The target is single-stranded DNA-binding protein from Spirochaeta.

Target sequence: MADINSVVLVGRVVRDAELRYSPSGTPVCKFSLAVNRDKREGDSWSEEVNFFDIVLFGRLGEAVARYLVKGKQVAVQGELRQDRWEREGQTVSRVEIVANNLRLLGGGGTGGGQDRPAPSGGGASTPPASGEPDFEDDIPF

Starting binder sequence: SLRYFMEKMKEIIREEFPSPSEARRKFEENRESMREMLRRKFKEEGEGVSEEDLSILNNDNEGNTIISVVLHDLEEEAARAQ

Predicted starting complex, target first:
């Protein structure tokens, strides 16, 4: 049994996923996932977007890659993996999320404007308490 | 091929359930039951499906994810037909 290492995220695909094949023929699907969080700034709230690198290997990656297009909302479950290597005498490291499960979410786009925010308990606090992030615009890098 | 396997799975699900939303409901109710039904149907009707692809249904993570993707396709097809 390995140590505890588990990640669960819901977010939106930043740009169309890349599907490549290793020299041994193993499919390798990679994409970046944009995940919002609320950030406290003094007495108010703002949103911060974080970007996480996701990789899926093998049949799973091959099966889902064509659905992972810019803006698609997905849930991923997996684990953190750190790669280390040397470049010009320096150790370099990178962390990726190796996904074991993925769910395609959303079903958007068929009707405009149906989900109004519930007006109950309306405060000046700005993130809609029950709302989901909306990423119709390009995600800034 | 994996595409052929997934297309056959769609055919089986269309035959076994009155709608994609019924199939999704049953899958989320008992995921192992869906995998068992699919395993049985592939043995009966799955000509041209490799043993490697059939083994997907023995792995909880792969099997459930791929079934969910197939259901997503069927749900989108139904929405476009409306």
């Amino acid at each position: 049994m390995a140590d505890i290492n588990s990640v669960v995220l819901v977010g939106r695909v930043v740009r169309d996923a890349e599907l490549r094949y290793s020299p041994s023929g193993t499919p390798v699907c990679k994409f970046s996932l944009a995940v919002n969080r609320d950030k406290r700034e003094g007495d108010s709230w703002s949103e911060e977007v974080n970007f996480f690198d996701i990789v899926l290997f093998g049949r799973l990656g091959e099966a889902v890659a064509r659905y992972l297009v810019k803006g698609k909302q997905v849930a991923v479950q997996g684990e953190l993996r750190q790669d280390r290597w040397e470049r010009e005498g320096q150790t370099v490291s990178r962390v990726e999320i190796v996904a074991n499960n993925l769910r395609l979410l959303g079903g958007g786009g068929t009707g405009g404007g149906q989900d109004r925010p519930a007006p109950s308990g309306g405060g000046a606090s700005t993130p809609p308490a029950s709302g989901e992030p909306d990423f119709e615009d390009d995600i800034p890098f | 091929s994996l595409r052929y396997f997934m297309e056959k799975m769609k055919e089986i699900i269309r035959e076994e359930f009155p709608s994609p939303s019924e199939a999704r409901r049953k899958f989320e109710e008992n995921r192992e039951s869906m995998r068992e039904m699919l395993r049985r149907k592939f043995k009966e009707e799955g000509e041209g499906v490799s043993e490697e692809d059939l083994s997907i249904l023995n792995n909880d993570n792969e099997g459930n994810t791929i079934i969910s993707v197939v259901l997503h396709d069927l749900e989108e097809e139904a929405a476009r037909a409306q």

All structures and effects on binding reported here came from computation, not from measurement.

The first variant combined Leu2Ile in helix 1, Ile56Asn in helix 4 and Glu62Asn in helix 5. The binder's Leu2 had rested on the target's Arg59, Glu62 and Ala63, while its Ile56 packed against that arginine and its own Glu62 formed a salt bridge with it. The variant came out far behind the starting design in the prediction, and no reliable pose emerged. Stripping both nonpolar packing and a countercharge from around the target's Arg59 may have been too much, though the swaps could not be separated.

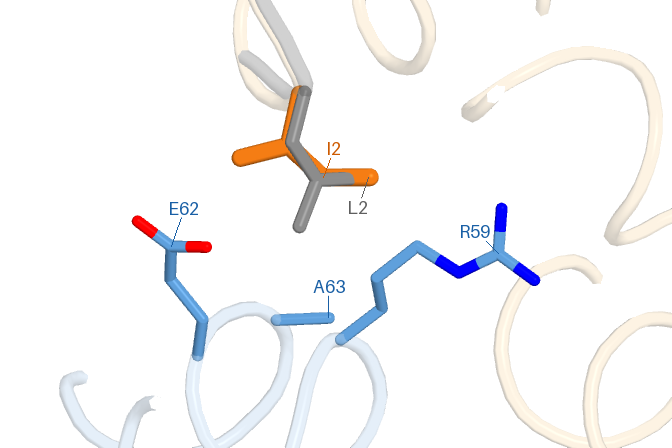
Leu2Ile overlaid on the starting pose near the target's Arg59, Glu62 and Ala63, with the old side chain gray, the new one orange and target residues blue. Throughout, dashed lines are the polar contacts of just the one model drawn; a bond that most other predictions lack is treated as absent in the text.

Thr65Ile and Val69Trp both fell in helix 5. Thr65 had packed on the target's Leu60 and Leu102 and hydrogen-bonded to Asn101, and Val69 had touched the target's Tyr67 and Leu104. The calculation strongly disfavored the pair. It could not place the binder with confidence, perhaps because isoleucine lacks threonine's hydroxyl or because tryptophan was too bulky.

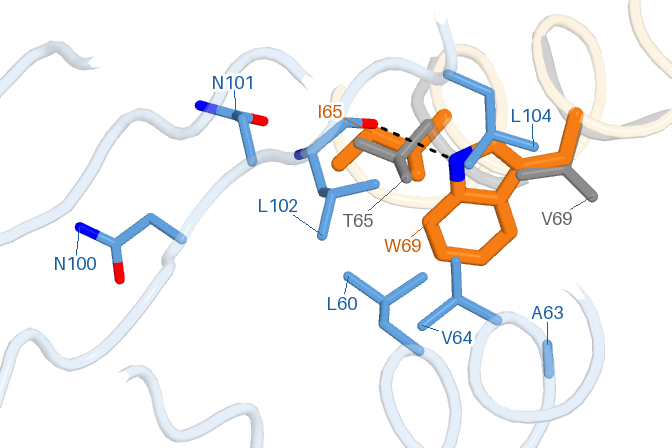
Val69Trp and Thr65Ile near the target's Leu60, Val64, Asn101, Leu102 and Leu104.

Next came Arg3Lys in helix 1 and Asn64Tyr in helix 5. Arg3 had lain against the target's Arg66 despite their like charges, and Asn64 had no steady target contact. This variant was a poorer predicted binder. Neither new residue engaged the target, and the binder's Thr65 and Ser68 lost their hydrogen bonds to the target's Asn101 and Arg103, suggesting an indirect disturbance of helix 5.

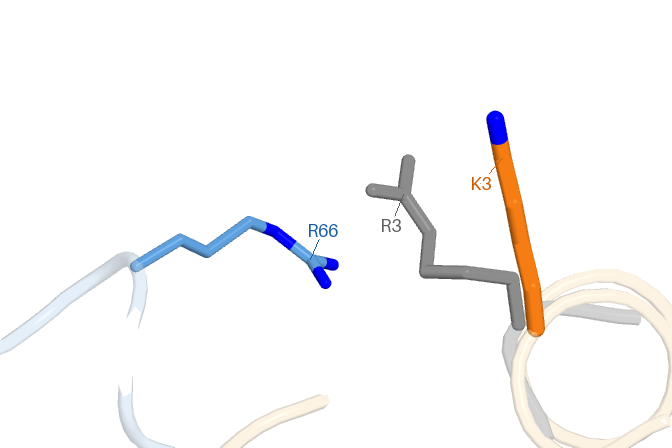
Arg3Lys beside the target's Arg66.

Glu28Lys in helix 2 was paired with Asp53Trp in helix 4. Glu28 had formed a salt bridge with the target's Arg103, whereas Asp53 only grazed the target's Arg59. The prediction was essentially unchanged, and the starting design remained the running best. In a shifted pose, Trp53 packed on the target's Arg59 and Ala63, and Lys28 brushed Asp137 and Asp138 in the target's acidic tail. The added packing may have offset the lost salt bridge.

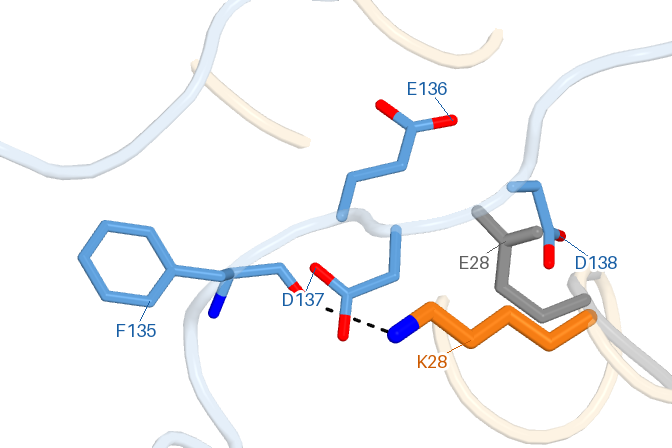
Edit Glu28Lys near the target's Phe135, Glu136, Asp137 and Asp138, with the old binder overlaid on the new pose.

Another variant joined Ile56Met in helix 4 to Asp73Glu and Glu76His in helix 5. Ile56 had leaned on the target's Arg59, and Glu76 had scarcely reached its Lys72. Asp73 had made a salt bridge with the target's Arg66 while hydrogen-bonding to and packing on Tyr67. The combination was computed to be highly unfavorable, with no trustworthy pose. Glutamate keeps aspartate's charge, but its extra length may have spoiled that geometry; either other swap could also have been responsible.

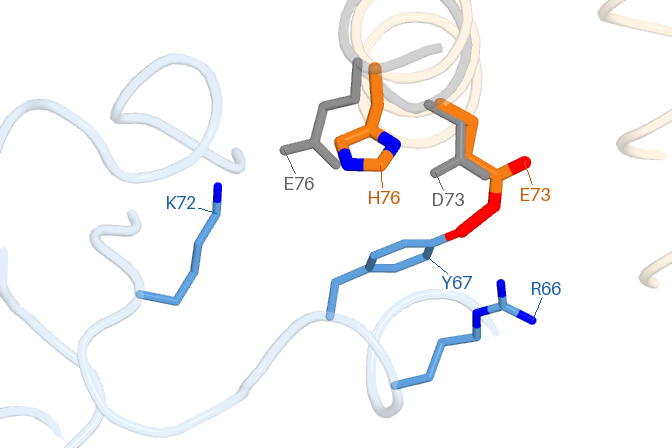
Asp73Glu and Glu76His near the target's Arg66, Tyr67 and Lys72.

Leu2Phe was tested alone, replacing the helix 1 leucine that sat against the target's Arg59, Glu62 and Ala63. It fell far behind in the prediction. No dependable pose remained, which suggested that this spot on the target's helix suited leucine's shape and could not easily take a rigid aromatic ring.

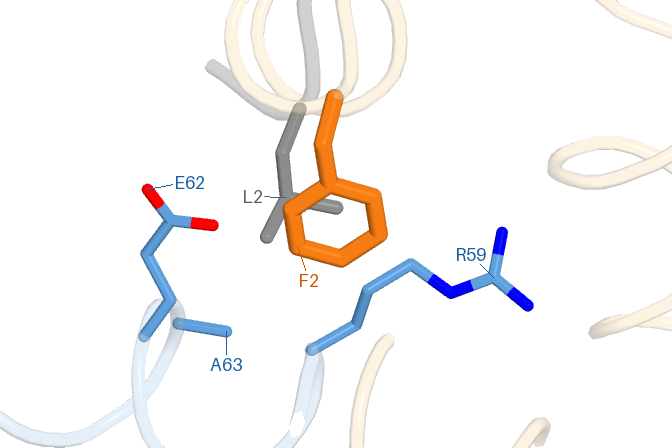
Leu2Phe against the target's Arg59, Glu62 and Ala63.

Arg31Glu in helix 3 came with Ser68Asp in helix 5. Arg31 had held a positive charge near the target's Arg103, to which Ser68 hydrogen-bonded. The calculation favored this variant, and it became the running best. Glu31 formed a salt bridge with that arginine, while the binder's Glu28 lost its own. Asp68 packed on the same arginine and hydrogen-bonded to the backbone of the target's Leu104. Turning repulsion into attraction and gripping the strand backbone were both plausible reasons, and neither swap was tested alone.

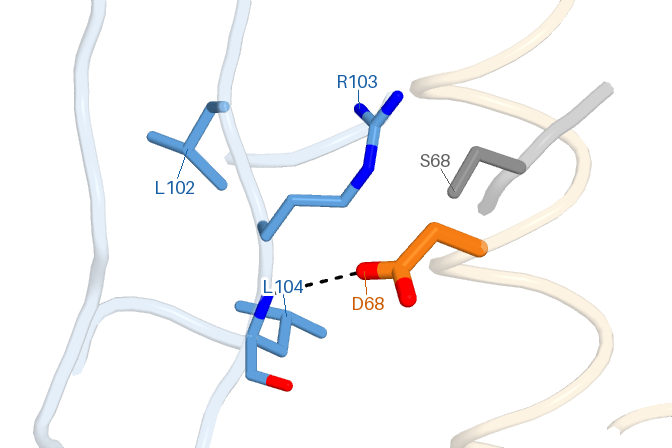
Ser68Asp beside the target's Leu102, Arg103 and Leu104.

On that background, Met6Ala, Glu52Thr and Asp73Asn altered helices 1, 4 and 5. Met6 had packed on the target's Ala63, Glu52 had hydrogen-bonded through its backbone to the target's Arg59, and Asp73 had both packed on and hydrogen-bonded to its Tyr67. The result was a much poorer predicted binder that lacked a convincing pose. Losing methionine's nonpolar bulk, or an acid near the target's Arg66, could have explained it.

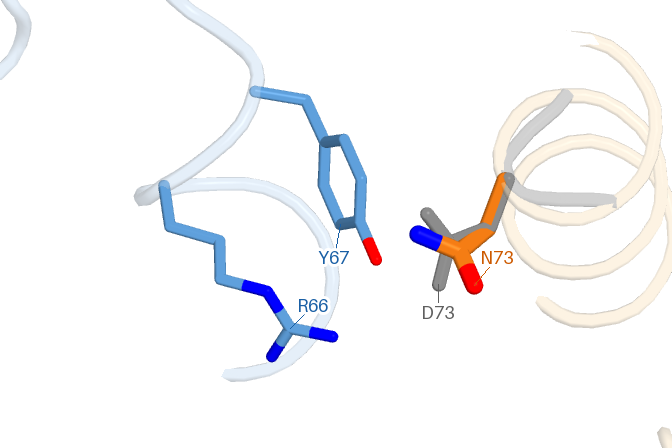
Asp73Asn overlaid on the earlier pose near the target's Arg66 and Tyr67.

Ser21Ala changed a helix 2 residue with no lasting target contact. The calculation found little difference, and the swap was not kept. Alanine made no steady contact either, as expected for a small change away from the interface.

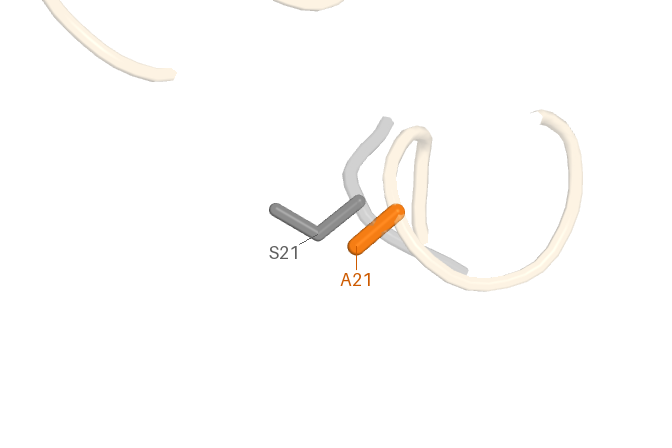
Ser21Ala, with no target residue close enough to be drawn.

Glu31Leu in helix 3 and Glu62Arg in helix 5 replaced the binder's salt-bridge partners for the target's Arg103 and Arg59, respectively. Together they were heavily disfavored by the calculation. The pose became uncertain, probably because both arginines lost a countercharge and one now faced another positive side chain.

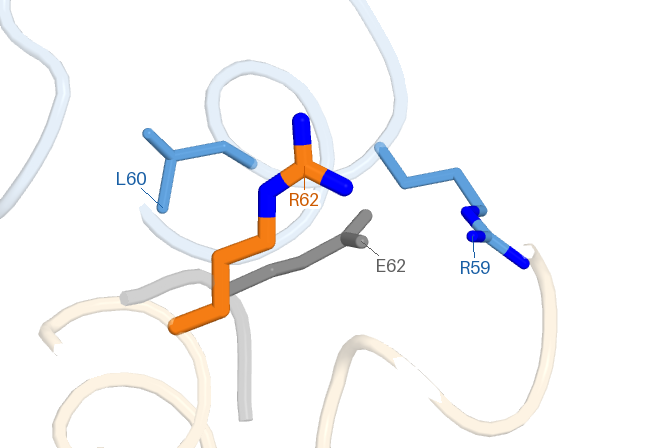
The binder's Glu62Arg overlaid on the earlier pose near the target's Arg59 and Leu60.

Glu52Pro in helix 4 was tried with Glu75Asp in helix 5. The backbone of Glu52 had hydrogen-bonded to the target's Arg59, and Glu75 had no regular partner on the target. This variant came out behind in the prediction. Pro52 only skimmed the arginine, the binder's Glu62 stopped packing on it, and Asp75 stayed out of contact. Proline's constrained backbone may have displaced the hydrogen-bonding group.

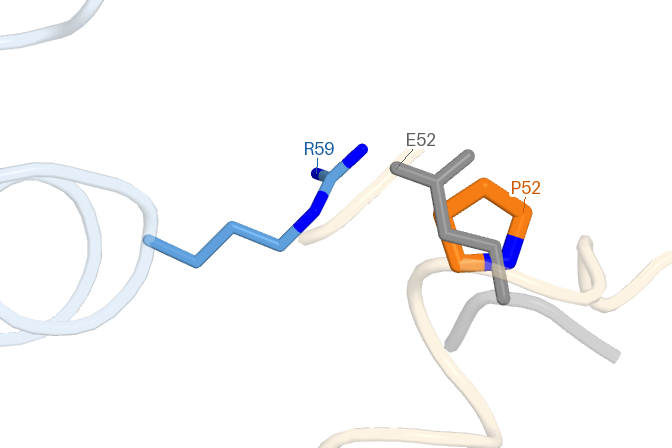
Glu52Pro beside the target's Arg59.

Thr65Gln and Ile66Leu changed neighbors in helix 5. Thr65 had packed on the target's Leu60 and Leu102 and hydrogen-bonded to Asn101, Arg103 and the Leu102 backbone. Ile66 had rested on the target's Ala63. The pair was computed to be very unfavorable. Gln65 added a hydrogen bond to the backbone of the target's Asn100 but no longer packed on Leu102, and Leu66 hardly reached Ala63. The binder's Glu31 also lost its salt bridge, and Ser55 its hydrogen bond to the target's Arg59. A snug fit apparently mattered more here than a new polar contact.

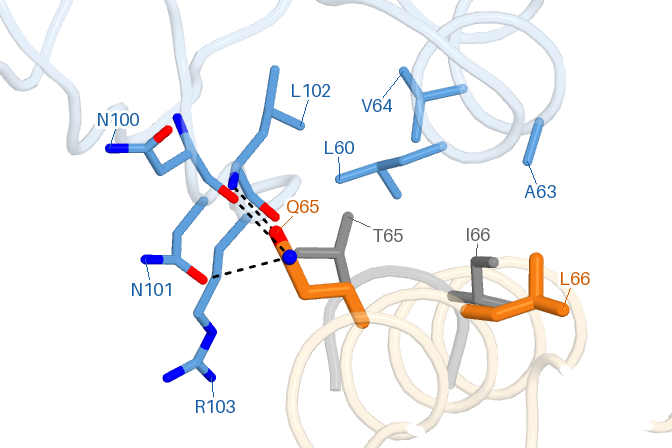
Thr65Gln and Ile66Leu among the target's Leu60, Ala63, Asn100, Asn101 and Leu102.

Val69Leu was a single swap in helix 5, where the valine of the running best packed only on the target's Tyr67. It gave a better predicted binder and was carried forward. Leu69 reached the target's Ala63, Val64, Tyr67 and Leu104, and the binder's His72 gained packing on that tyrosine, although Met6 left the target's Ala63. The longer side chain probably filled a nonpolar hollow between the target's helix and strand that valine had left partly empty.

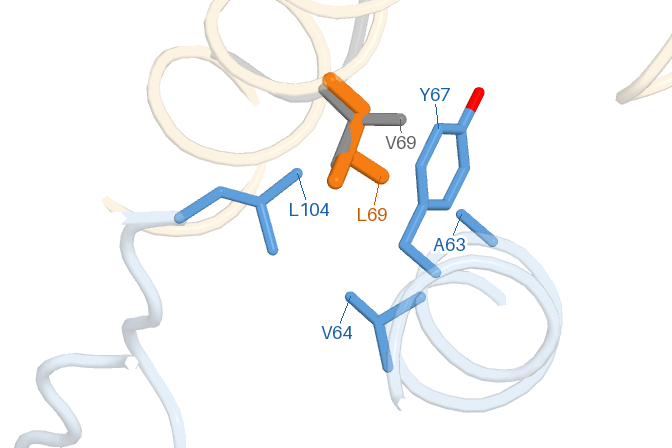
Val69Leu among the target's Ala63, Val64, Tyr67 and Leu104.

Glu31Gly in helix 3 was then combined with Asn61Tyr and Leu69Trp in helix 5. Glu31 had paired with the target's Arg103, Asn61 had hydrogen-bonded to its Asn100 and Asn101, and Leu69 had occupied the hollow. The prediction put this variant far behind, without a credible pose. Both variants with tryptophan at binder position 69 had now fared this way, consistent with overfilling, but both carried other swaps. This one also removed a salt-bridge partner and a small polar side chain.

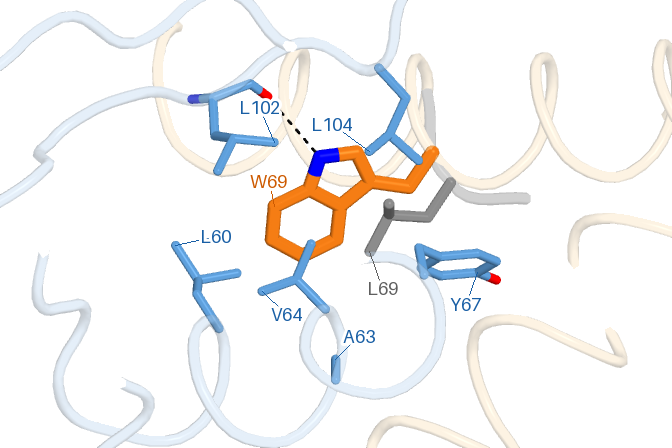
Leu69Trp near the target's Ala63, Val64, Tyr67, Leu102 and Leu104.

Glu52Ala in helix 4 accompanied Asp60Glu and Asp68Gln in helix 5. Glu52 had bonded to the target's Arg59 through its backbone, and Asp60 had no stable target contact. Asp68 had packed on the target's Arg103 and hydrogen-bonded to the Leu104 backbone. The set was computed to be favorable and became the running best. Ala52 kept the backbone bond, and Glu60 remained out of contact. Gln68 still packed on the arginine and now bonded to the backbone of both Leu102 and Leu104 of the target. An amide can donate and accept hydrogen bonds, which suits an exposed strand edge, so Gln68 was the likeliest contributor, though it was not isolated.

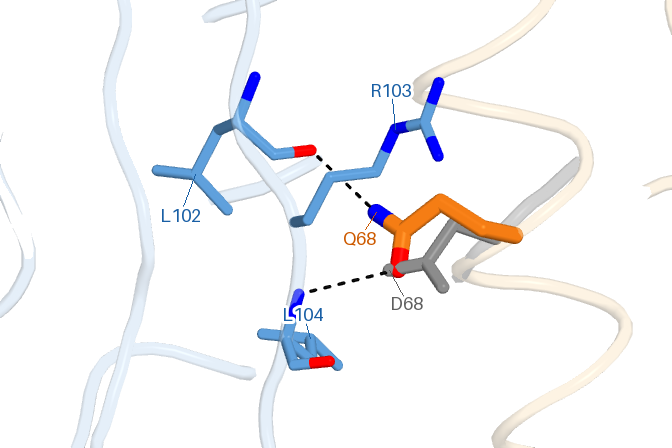
Asp68Gln along the target's Leu102, Arg103 and Leu104.

Ile56Trp enlarged the helix 4 residue that packed on the target's Arg59. The calculation disfavored it. Trp56 still lay against the arginine, but the binder's Ala52 and Ser55 lost their hydrogen bonds to it. The large ring probably pushed the arginine and those partners out of alignment.

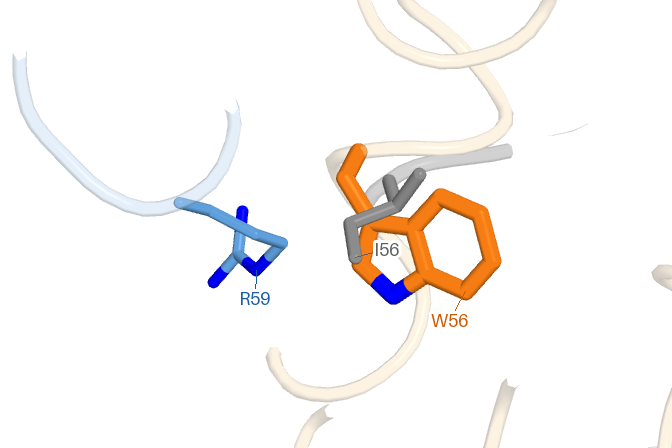
Ile56Trp against the target's Arg59.

Gln68Asp and Leu69Val returned two helix 5 positions to earlier residues. Gln68 had bonded to the backbone of the target's Leu102 and Leu104, and Leu69 had touched its Ala63, Val64, Tyr67 and Leu104. This was a far poorer predicted binder. Asp68 lacked the bond to Leu102, and Val69 no longer reached Ala63 or Val64. The drop supported the joint value of glutamine and leucine without showing the share of each.

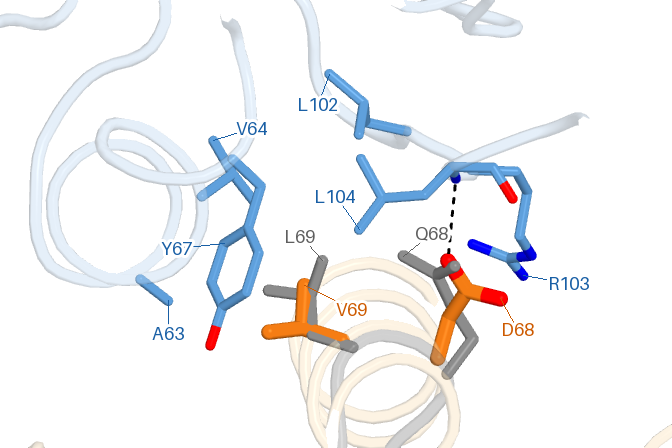
Leu69Val and Gln68Asp near the target's Ala63, Val64, Tyr67, Leu102, Arg103 and Leu104.

Met6Tyr in helix 1 was tested with His72Ile and Asp73Val in helix 5. All three original residues had packed on the target's Tyr67. His72 had also touched the target's Leu104, and Asp73 had hydrogen-bonded to the tyrosine and formed a salt bridge with the target's Arg66. The variant came out far behind in the prediction, and no pose could be trusted. Reshaping so much of the tyrosine's surroundings while removing the acid was a plausible cause.

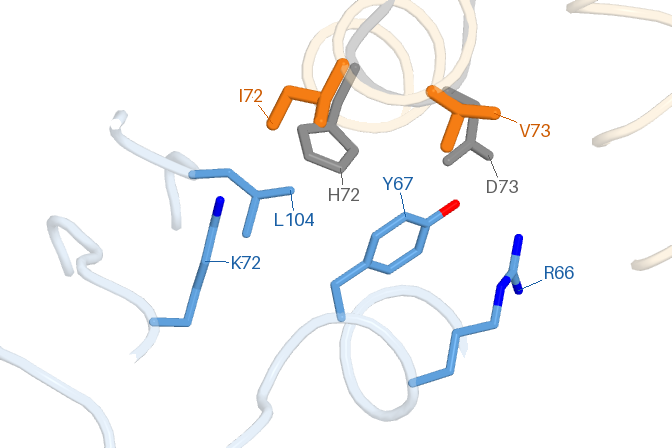
His72Ile and Asp73Val overlaid on the earlier pose near the target's Arg66, Tyr67, Lys72 and Leu104.

The best design overall carried Arg31Glu, Glu52Ala, Asp60Glu, Ser68Gln (by way of aspartate) and Val69Leu. It was a far better predicted binder than the starting design, with a confidently modelled interface.

Final binder sequence: SLRYFMEKMKEIIREEFPSPSEARRKFEENEESMREMLRRKFKEEGEGVSEADLSILNNENEGNTIIQLVLHDLEEEAARAQ

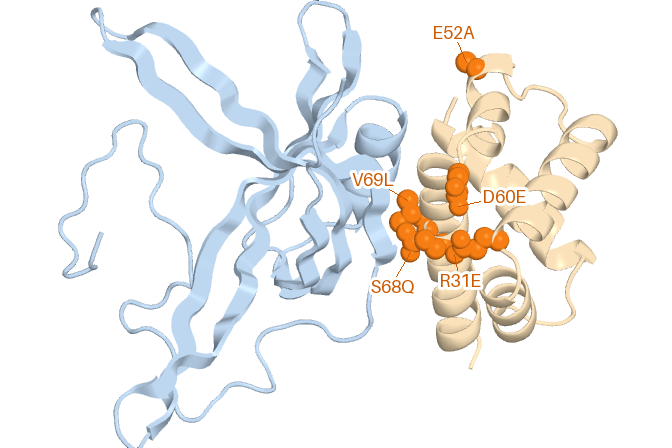
The whole final complex, with the target pale blue, the binder pale orange and side chains that differ from the start shown as orange spheres.

The predictions favored a binder that laid helix 5 across the target's helix from Arg59 to Tyr67 and its strand from Asn100 to Leu104. At the center they preferred a medium-sized nonpolar side chain, Leu69, supported by the compact Thr65 and Ile66. Along the strand they favored amides, with Asn61 hydrogen-bonding to the target's Asn100 and Gln68 to its backbone. The target's Arg103, Arg59 and Arg66 were met by the binder's acidic Glu31, Glu62 and Asp73, respectively. The binder's Leu2 and Ile56 gave aliphatic packing on the target's Arg59, its Ala52 backbone and Ser55 supplied hydrogen bonds there, and its Met6 and His72 lay against the target's Tyr67.

The clearest things to avoid, each computed from a single swap, were phenylalanine at binder position 2, tryptophan at 56 and the shorter valine at 69. Evidence from combined swaps was less certain, but it argued against tryptophan at 69, proline at 52, changes to Thr65 or Asp73, and removing the acids that faced the target's arginines.